Side-chain swaps in an antibody Fv against a KTSC domain-containing protein

The target is a KTSC domain-containing protein from Burkholderiaceae.

Target sequence: MQPYRNVAGNSGVTAFEILRDGIRVRFADGRTYLYTYRESGRTHVEQMKQRARAGRGLSSYISQTHVPYADKTDRRHD

Starting Fv, numbered sequentially along each chain: VH: EVKLVESGGGLVKPGGSLKLSCTASGISLDGYYISWVRQIPEKRLEWVASIMFLGSIYYPDSVKGRFTISRDNVRNILYLQMSSLRSEDTALYYCARVGMKNYWGQGTLVTVSS VL: DIVMTQAAFSNPVTLGTSASISCRSTKSVLNQFGFIMLYWYLQKPGQSPQLLIYQVSNRASGVPDRFSSSGSGTDFTLRISRVEAEDVGVYYCAQLLEYPGTFGGGTKLEIK

Predicted starting complex, target first:
């Protein structure tokens, strides 16, 4: 995963991974969510990729547009 | 199969308290916009408590200070603690997960009457 | 709060004809990302509400294409082409721009 720059300094997102048809997003509490074209929609996934690369607005995009995730991974990583 | 099941409704006197539960199976409540919605018989739908994606909580003025939403992510249960109940709180209470896909329970009836 | 206003009843419709249901908000429901946070729900008799349309123009999964919605600013319309008997129920608009969201009062669709 790449670090999320968090340009504004107020995001709970810590890292992301760009996939061919999705994006994986990790949050500060250790939760990691997978968003895919199939489950989340192509428009949402592409908007999320853009914001992830920019390092701003990703968390607020997800919360304010109610983007559903495809999968949630074990958030405990030792 | 996705299922949301509310429980804990019943008859209660004004000023009383109730705690509603919503048990989710087949979907996770964690990481979504989840809420309680009530329906006054025949008409009005009202959002009465919501937990946003990252845990921010919102209430309308009609219930603020009297209702508390909470979530047990381990058991996948959403709660609504209601106190200082009034006759206007009489309604069918739904648990709902909001988004591009919506999931609603069947509702649990709360009756506040002398 | 954003108030959502609907008429309580639609004009009764003949099966196979079109129906329109209006909704008005007291302010714009456009979010900072360009999505209009306006939703349409149907509650059939004896059932929980079900989502028809999200963010003005998107049909929820399994919703027939005879359902459509349009609008911008503060005025919104749900249109049902070729009304069927199963479309009977109460239609609610809702805004999810400001939290908690708010519903319109519901519009009952009646068949002649």
């Amino acid at each position: 995963m790449q670090p999320y720059r968090n340009v504004a300094g107020n995001s709970g997102v810590t890292a992301f991974e760009i996939l061919r048809d999705g994006i994986r997003v990790r949050f500060a509490d250790g939760r990691t969510y997978l968003y895919t074209y199939r489950e989340s929609g192509r428009t949402h996934v592409e908007q999320m990729k853009q914001r992830a690369r920019a390092g701003r607005g990703l968390s607020s995009y997800i919360s304010q547009t109610h983007v559903p995730y495809a999968d949630k991974t074990d958030r405990r990583h030792d | 199969e996705v299922k949301l099941v509310e429980s804990g409704g019943g008859l209660v006197k004004p000023g009383g308290s109730l705690k509603l539960s919503c048990t989710a199976s087949g979907i996770s409540l964690d990481g979504y916009y989840i809420s309680w919605v009530r329906q006054i018989p025949e008409k009005r739908l009202e959002w009465v408590a919501s937990i946003m994606f990252l845990g921010s909580i919102y209430y309308p003025d009609s219930v603020k200070g009297r209702f508390t939403i909470s979530r047990d992510n381990v058991r996948n249960i959403l709660y609504l603690q209601m106190s200082s109940l009034r006759s206007e709180d009489t309604a069918l209470y739904y648990c709902a997960r909001v988004g591009m896909k919506n999931y609603w329970g069947q509702g649990t009836l709360v009756t506040v009457s002398s | 709060d954003i108030v959502m206003t609907q008429a309580a009843f639609s004009n009764p419709v003949t099966l196979g004809t079109s129906a329109s249901i209006s909704c008005r908000s007291t302010k714009s429901v456009l979010n900072q990302f360009g999505f209009i946070m306006l939703y349409w729900y149907l509650q059939k008799p004896g059932q929980s509400p079900q989502l028809l349309i999200y963010q003005v123009s998107n049909r929820a999964s399994g919703v027939p294409d005879r359902f459509s919605s349009s609008g911008s600013g503060t005025d919104f319309t749900l249109r049902i082409s070729r009304v069927e008997a199963e479309d009977v129920g109460v239609y609610y608009c809702a805004q999810l721009l400001e939290y908690p969201g708010t519903f319109g009062g519901g519009t009952k669709l009646e068949i002649k």

All structures and binding effects described here are computed predictions, not laboratory measurements.

The first step pairs VH Y33W, in CDR-H1, with VL F33L, in CDR-L1. VH Y33 rests against target H66, and VL F33 covers target R51, S60, Y61 and Q64. The variant is predicted to bind much less strongly, so the starting design remains the current lead. No reliable pose emerges. Tryptophan may crowd H66, or leucine may cover too little of a broad helical patch.

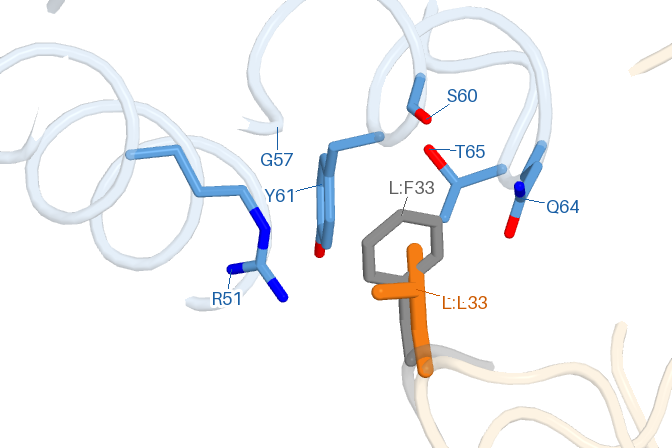
VL F33L beside target R51, S60, Y61 and Q64, with the old side chain gray, the new one orange and the target blue. Dashes in these pictures mark polar contacts in a single prediction; some don't hold up in repeat predictions, and the text doesn't count them.

Next come VH D30E and VL N31E. VH D30 forms salt bridges with target R31 and K72 and a backbone hydrogen bond to Y69, while VL N31 grazes target Q64 and T65. This is expected to be a worse binder, and both swaps are dropped. Its placement is uncertain, so the cause is unclear, although glutamate's extra length could disturb the fit around VH 30.

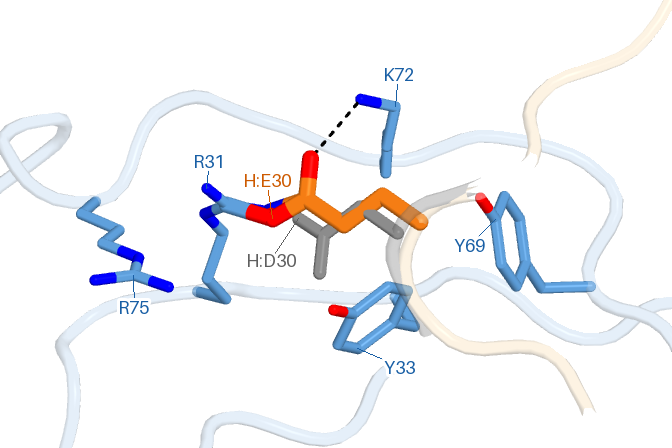
VH D30E with target R31, Y33, Y69 and K72.

Step three combines VL N31R, at that same lightly engaged position, with VL Y99F in CDR-L3, where tyrosine packs against target H66 and hydrogen bonds to it. The predicted verdict is sharply reduced binding, and neither swap is kept. Again there is no dependable pose. Phenylalanine cannot make the hydrogen bond and arginine adds bulk and charge, so either could be responsible.

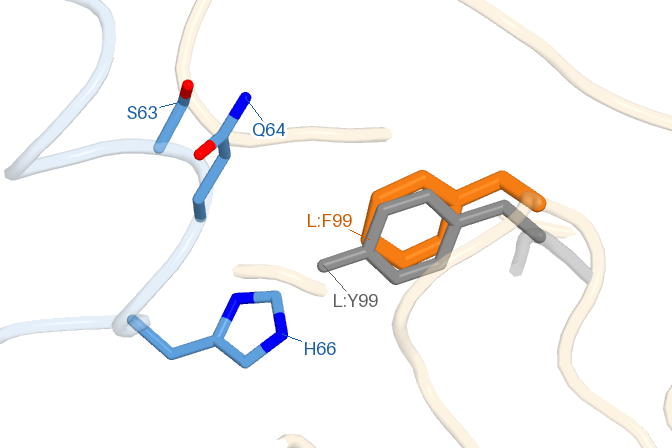
VL Y99F with target S63, Q64 and H66.

Step four makes VH I57T in CDR-H2 and VH G99S in CDR-H3. The isoleucine has no consistent target contact, and the glycine only brushes target H66. The variant is predicted to bind more strongly and becomes the current lead. VH T57 stays clear of the target, VH S99 lightly touches H66 and P68, and VH D30 now sits near the like-charged target D74. These contacts do little to explain the gain, though serine might steady its loop.

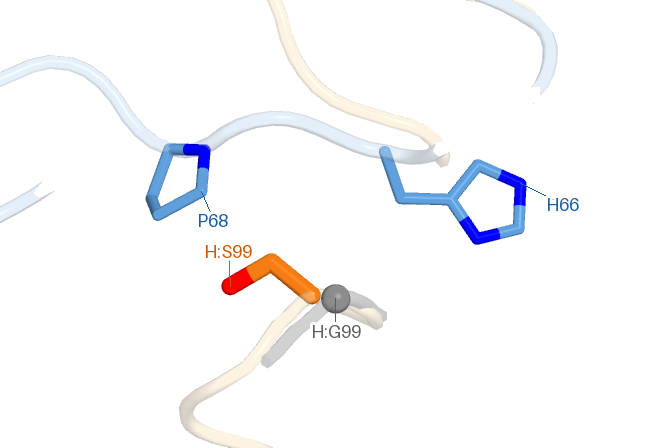
VH G99S with target H66 and P68.

VH Y32F and VH L54M follow. VH Y32, in CDR-H1, lies against target P68 and Y69 and hydrogen bonds to the Y69 backbone, while VH L54, in CDR-H2, touches target F27. The result is modelled as a weaker binder and is set aside. Both replacements retain their packing, and VH D30 adds packing against target K72, but the hydrogen bond from VH 32 disappears. That loss is the likeliest cause, although methionine may contribute.

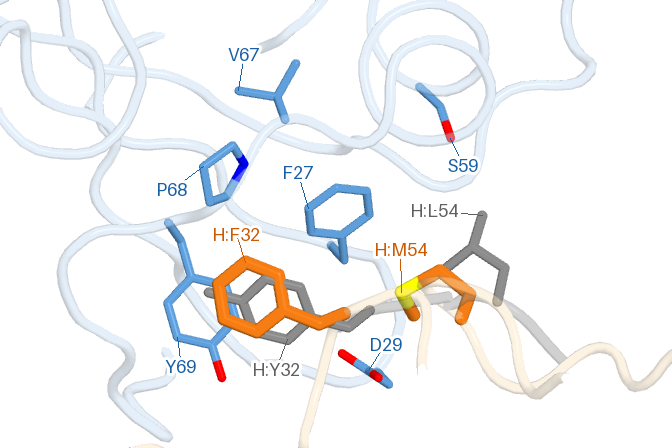
VH Y32F and L54M with target F27, P68 and Y69.

Step six introduces VH S28N in CDR-H1 and VH F53N in CDR-H2. The serine hydrogen bonds to target Y69 and K72, and the phenylalanine contacts target F27, I62 and S63. The computed verdict is improved binding, and both swaps enter the current lead. VH N28 keeps only the Y69 bond, VH N53 touches only S63, and VH M100 leaves target S40. However, VH S99 now packs against target H66 and hydrogen bonds to it. Removing the bulky ring may let the Fv settle closer to H66, but the swaps are not tested separately.

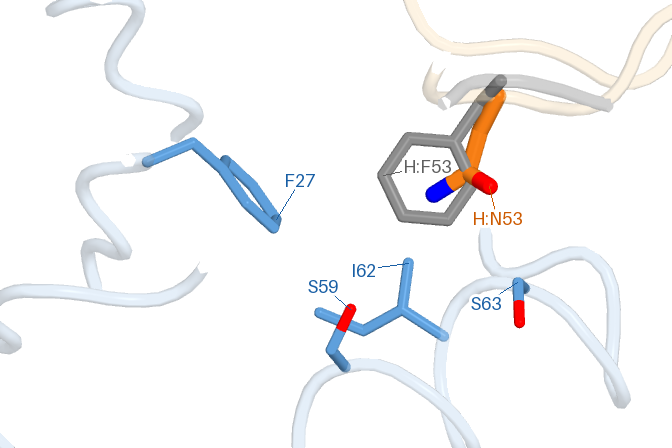
VH F53N with target F27, I62 and S63.

Step seven pairs VH Y32F with VH S99G, changing the tyrosine bonded to the target Y69 backbone and the serine engaging target H66. The variant is expected to bind far less strongly and is discarded. VH F32 still packs on P68 and Y69 but makes no hydrogen bond, and glycine has no stable contact. VH M100 returns to target S40. Losing polar anchors at both ends of the target's H66 to Y69 loop plausibly explains the drop.

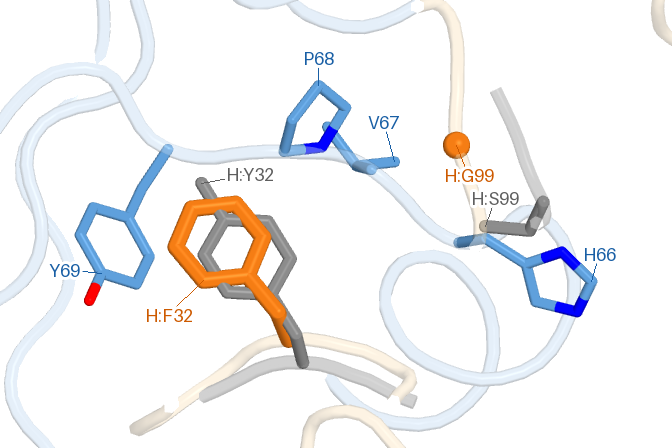
VH Y32F and S99G with target H66, P68 and Y69.

The eighth step combines VH K101L in CDR-H3 with VL Q32M and F35L in CDR-L1. The lysine forms a salt bridge with target E39, the glutamine hydrogen bonds to target Q64, and the phenylalanine sits against target H44, Y61 and T65. This is predicted to be a much poorer binder, leaving the current lead unchanged. No trustworthy pose is found. The swaps remove charge, hydrogen bonding and aromatic surface together, so blame cannot be assigned.

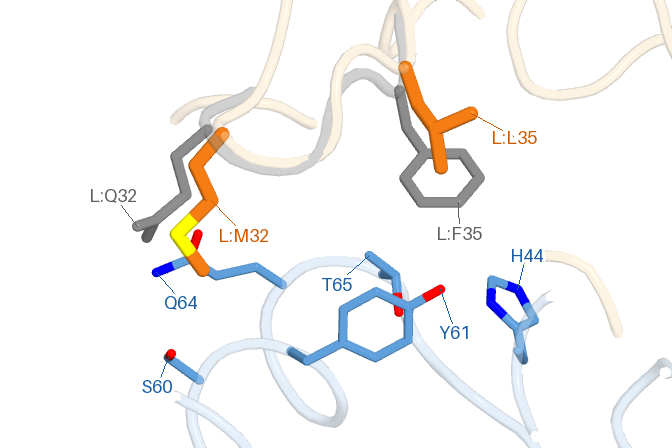
VL F35L and Q32M, overlaid on the earlier design's pose, with target H44, Y61, Q64 and T65.

Step nine makes VH L54D and VL Y99S, replacing the leucine against target F27 and the tyrosine that packs and bonds with target H66. The predicted verdict is greatly reduced binding, and neither is retained. Both new residues lose steady contact. VH S99 also trades H66 for target P68, while VH M100 picks up target S40. Aspartate is a poor partner for a phenyl ring, and serine is presumably too short to reach the histidine.

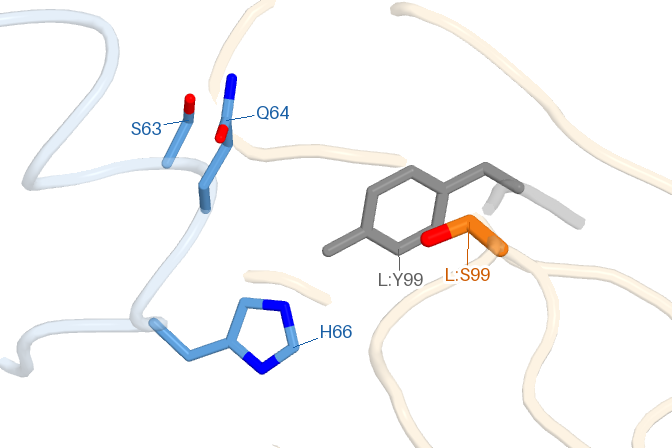
VL Y99S with target S63, Q64 and H66.

VH N28A and VL Y39W come next. The asparagine hydrogen bonds to target Y69, and the CDR-L1 tyrosine just reaches target H66. The variant is predicted to bind much more weakly and is not carried forward. Alanine only skims Y69, tryptophan makes no lasting contact, and VL L96 loses its packing on H66, though VH D30 gains some on target K72. The larger ring may distort the site around H66, with the lost Y69 bond possibly adding to the cost.

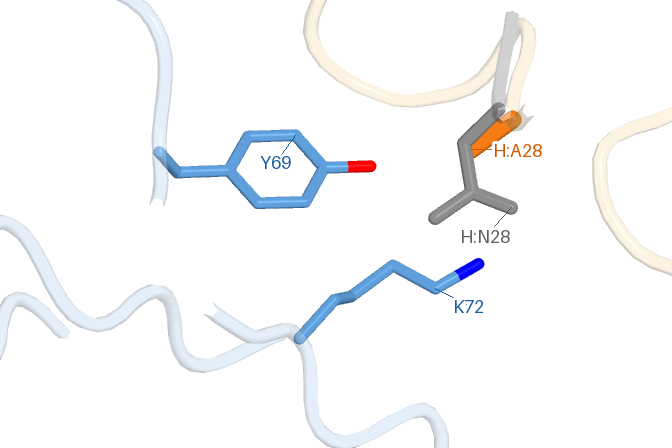
VH N28A with target Y69 and K72.

Step eleven tries VH L54I, opposite target F27, and VL F35Y, where the ring meets target H44, Y61 and T65. This is modelled as a roughly neutral change, and the current lead stands. Both residues preserve their packing, and the tyrosine adds a hydrogen bond to Y61. That bond may merely repay the cost of taking a hydroxyl out of water, or the two swaps may offset each other.

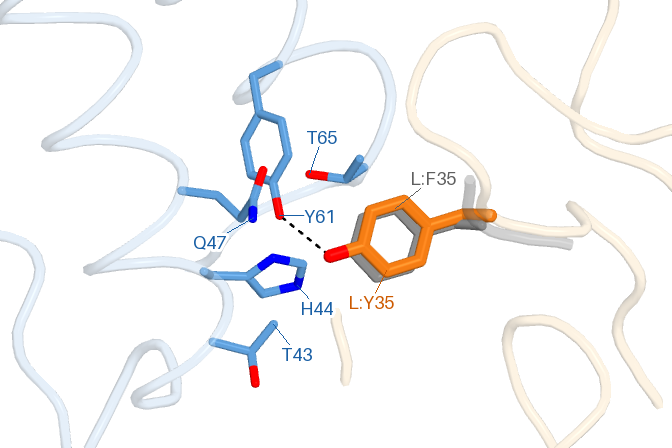
VL F35Y with target H44, Y61 and T65.

Step twelve joins VL F33L to VL F35Y. Both original rings touch target Y61, with F33 also covering R51, S60 and Q64, and F35 covering H44 and T65. The computed verdict is heavily reduced binding, so the pair is dropped. The model gives no convincing pose. Because F35Y was tolerated in step eleven and F33L also featured in step one, suspicion falls on the loss of the flat aromatic surface at VL 33.

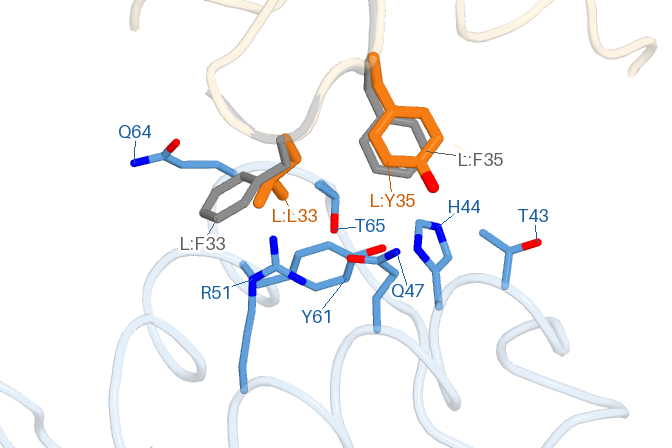
VL F33L and F35Y, overlaid on the earlier design's pose, with target H44, R51, Y61, Q64 and T65.

Step thirteen pairs VH D30E with VH Y32L. In the current lead, the aspartate bridges target R31 and K72, packs and bonds with target Y33, and makes a backbone bond to Y69. The tyrosine packs on target P68 and Y69 and bonds to the Y69 backbone. The variant is expected to bind far less strongly and is rejected. Glutamate keeps the salt bridges and backbone bond but loses target Y33, while leucine packs without hydrogen bonding. Nearby, VH N28 switches to a backbone bond with Y69. Charge and packing alone seem insufficient here, with side-chain length and polar geometry also mattering.

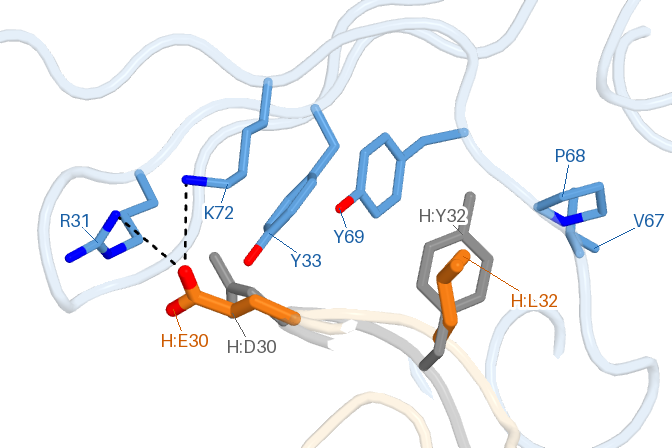
VH D30E and Y32L with target R31, Y33, P68, Y69 and K72.

Step fourteen combines VL F35Y, facing target H44, Y61 and T65, with VL Y99F, at the tyrosine bonded to target H66. This is predicted to be a worse binder, and the current lead is retained. All their packing survives and VL Y35 again bonds to Y61, but VL F99 cannot bond to H66. Given step eleven, the missing hydroxyl at VL 99 is the more likely cause.

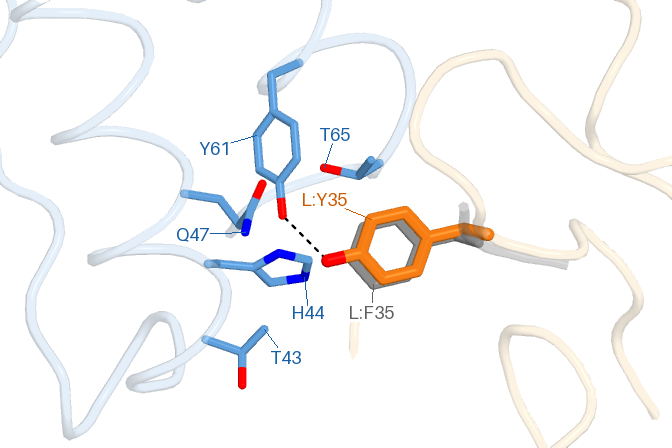
VL F35Y with target H44, Y61 and T65.

Step fifteen makes VH N28S, Y32F and S99G. The original residues hydrogen bond to target Y69, its backbone and target H66, respectively. The predicted verdict is markedly reduced binding, and none is adopted. VH S28 bonds to Y69 and K72, and VL Y39 gains a bond to H66, but VH F32 loses its bond and VH G99 hardly touches H66. The new bonds apparently cannot make up for the losses shared with step seven.

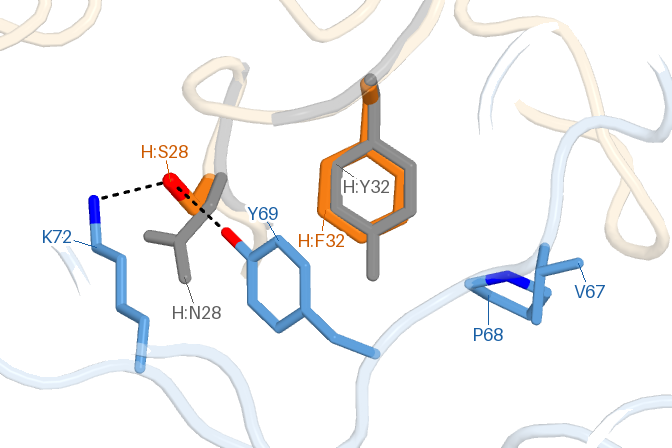
VH Y32F and N28S with target P68, Y69 and K72.

Step sixteen makes VH I34T in CDR-H1, VH N102D in CDR-H3 and VL V56A in CDR-L2, none of whose original residues consistently touches the target. The variant is predicted to bind more strongly and becomes the current lead. The replacements make no steady contact either. VH S99 gives up its packing and earlier bond with target H66 for a bond to that residue's backbone, VH M100 regains target S40, and VH N28 loses its Y69 bond. The effect is presumably indirect, perhaps through loop positioning, and no single swap can be credited.

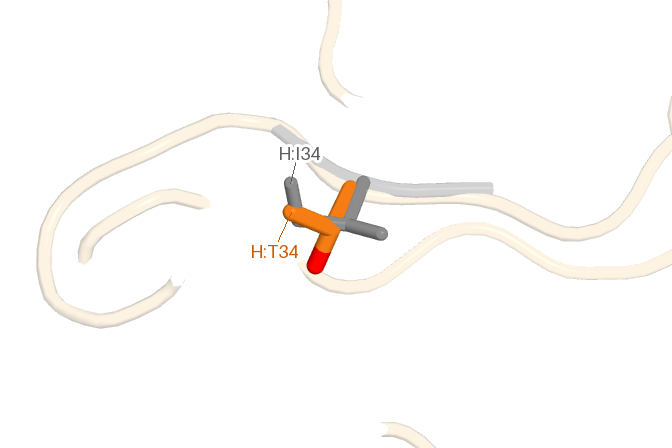
VH I34T, with no target residue close enough to be drawn.

This lead is the best design overall, with a confidently modelled interface and predicted binding far better than the start. It carries VH S28N, I34T, F53N, I57T, G99S and N102D, plus VL V56A.

Final Fv: VH: EVKLVESGGGLVKPGGSLKLSCTASGINLDGYYTSWVRQIPEKRLEWVASIMNLGSTYYPDSVKGRFTISRDNVRNILYLQMSSLRSEDTALYYCARVSMKDYWGQGTLVTVSS VL: DIVMTQAAFSNPVTLGTSASISCRSTKSVLNQFGFIMLYWYLQKPGQSPQLLIYQASNRASGVPDRFSSSGSGTDFTLRISRVEAEDVGVYYCAQLLEYPGTFGGGTKLEIK

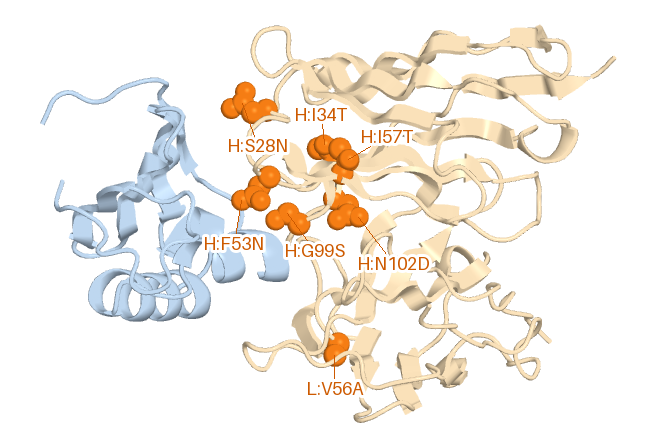
The final complex, with the target pale blue, the Fv pale orange and side chains that differ from the start as orange spheres.

The predictions favor a binder that grips the target's H66 to Y69 loop through both packing and hydrogen bonds. VH Y33, VL L96 and VL Y99 surround H66, the small polar VH S99 reaches its backbone, and VH Y32 packs on P68 while bonding to the Y69 backbone. On the target's strands, R31, Y33 and K72 appear to suit a short acidic side chain at VH 30, and F27 an aliphatic one at VH 54. The helical face around Y61 favors aromatic rings, with phenylalanine at VL 33 and phenylalanine or tyrosine at VL 35, supported by hydrogen bonds from VL Q32 and Q55 to target Q64 and T65. VH 53 does not seem to need a large hydrophobic residue.

Since the swaps are always made in groups, the cautions are inferences. The predictions argue against removing the hydroxyls at VH 32, VH 99 or VL 99, shrinking VL F33, lengthening VH D30, placing a charge against target F27, or crowding target H66 with tryptophan. They favor preserving those contacts while making modest changes in the loop residues around them.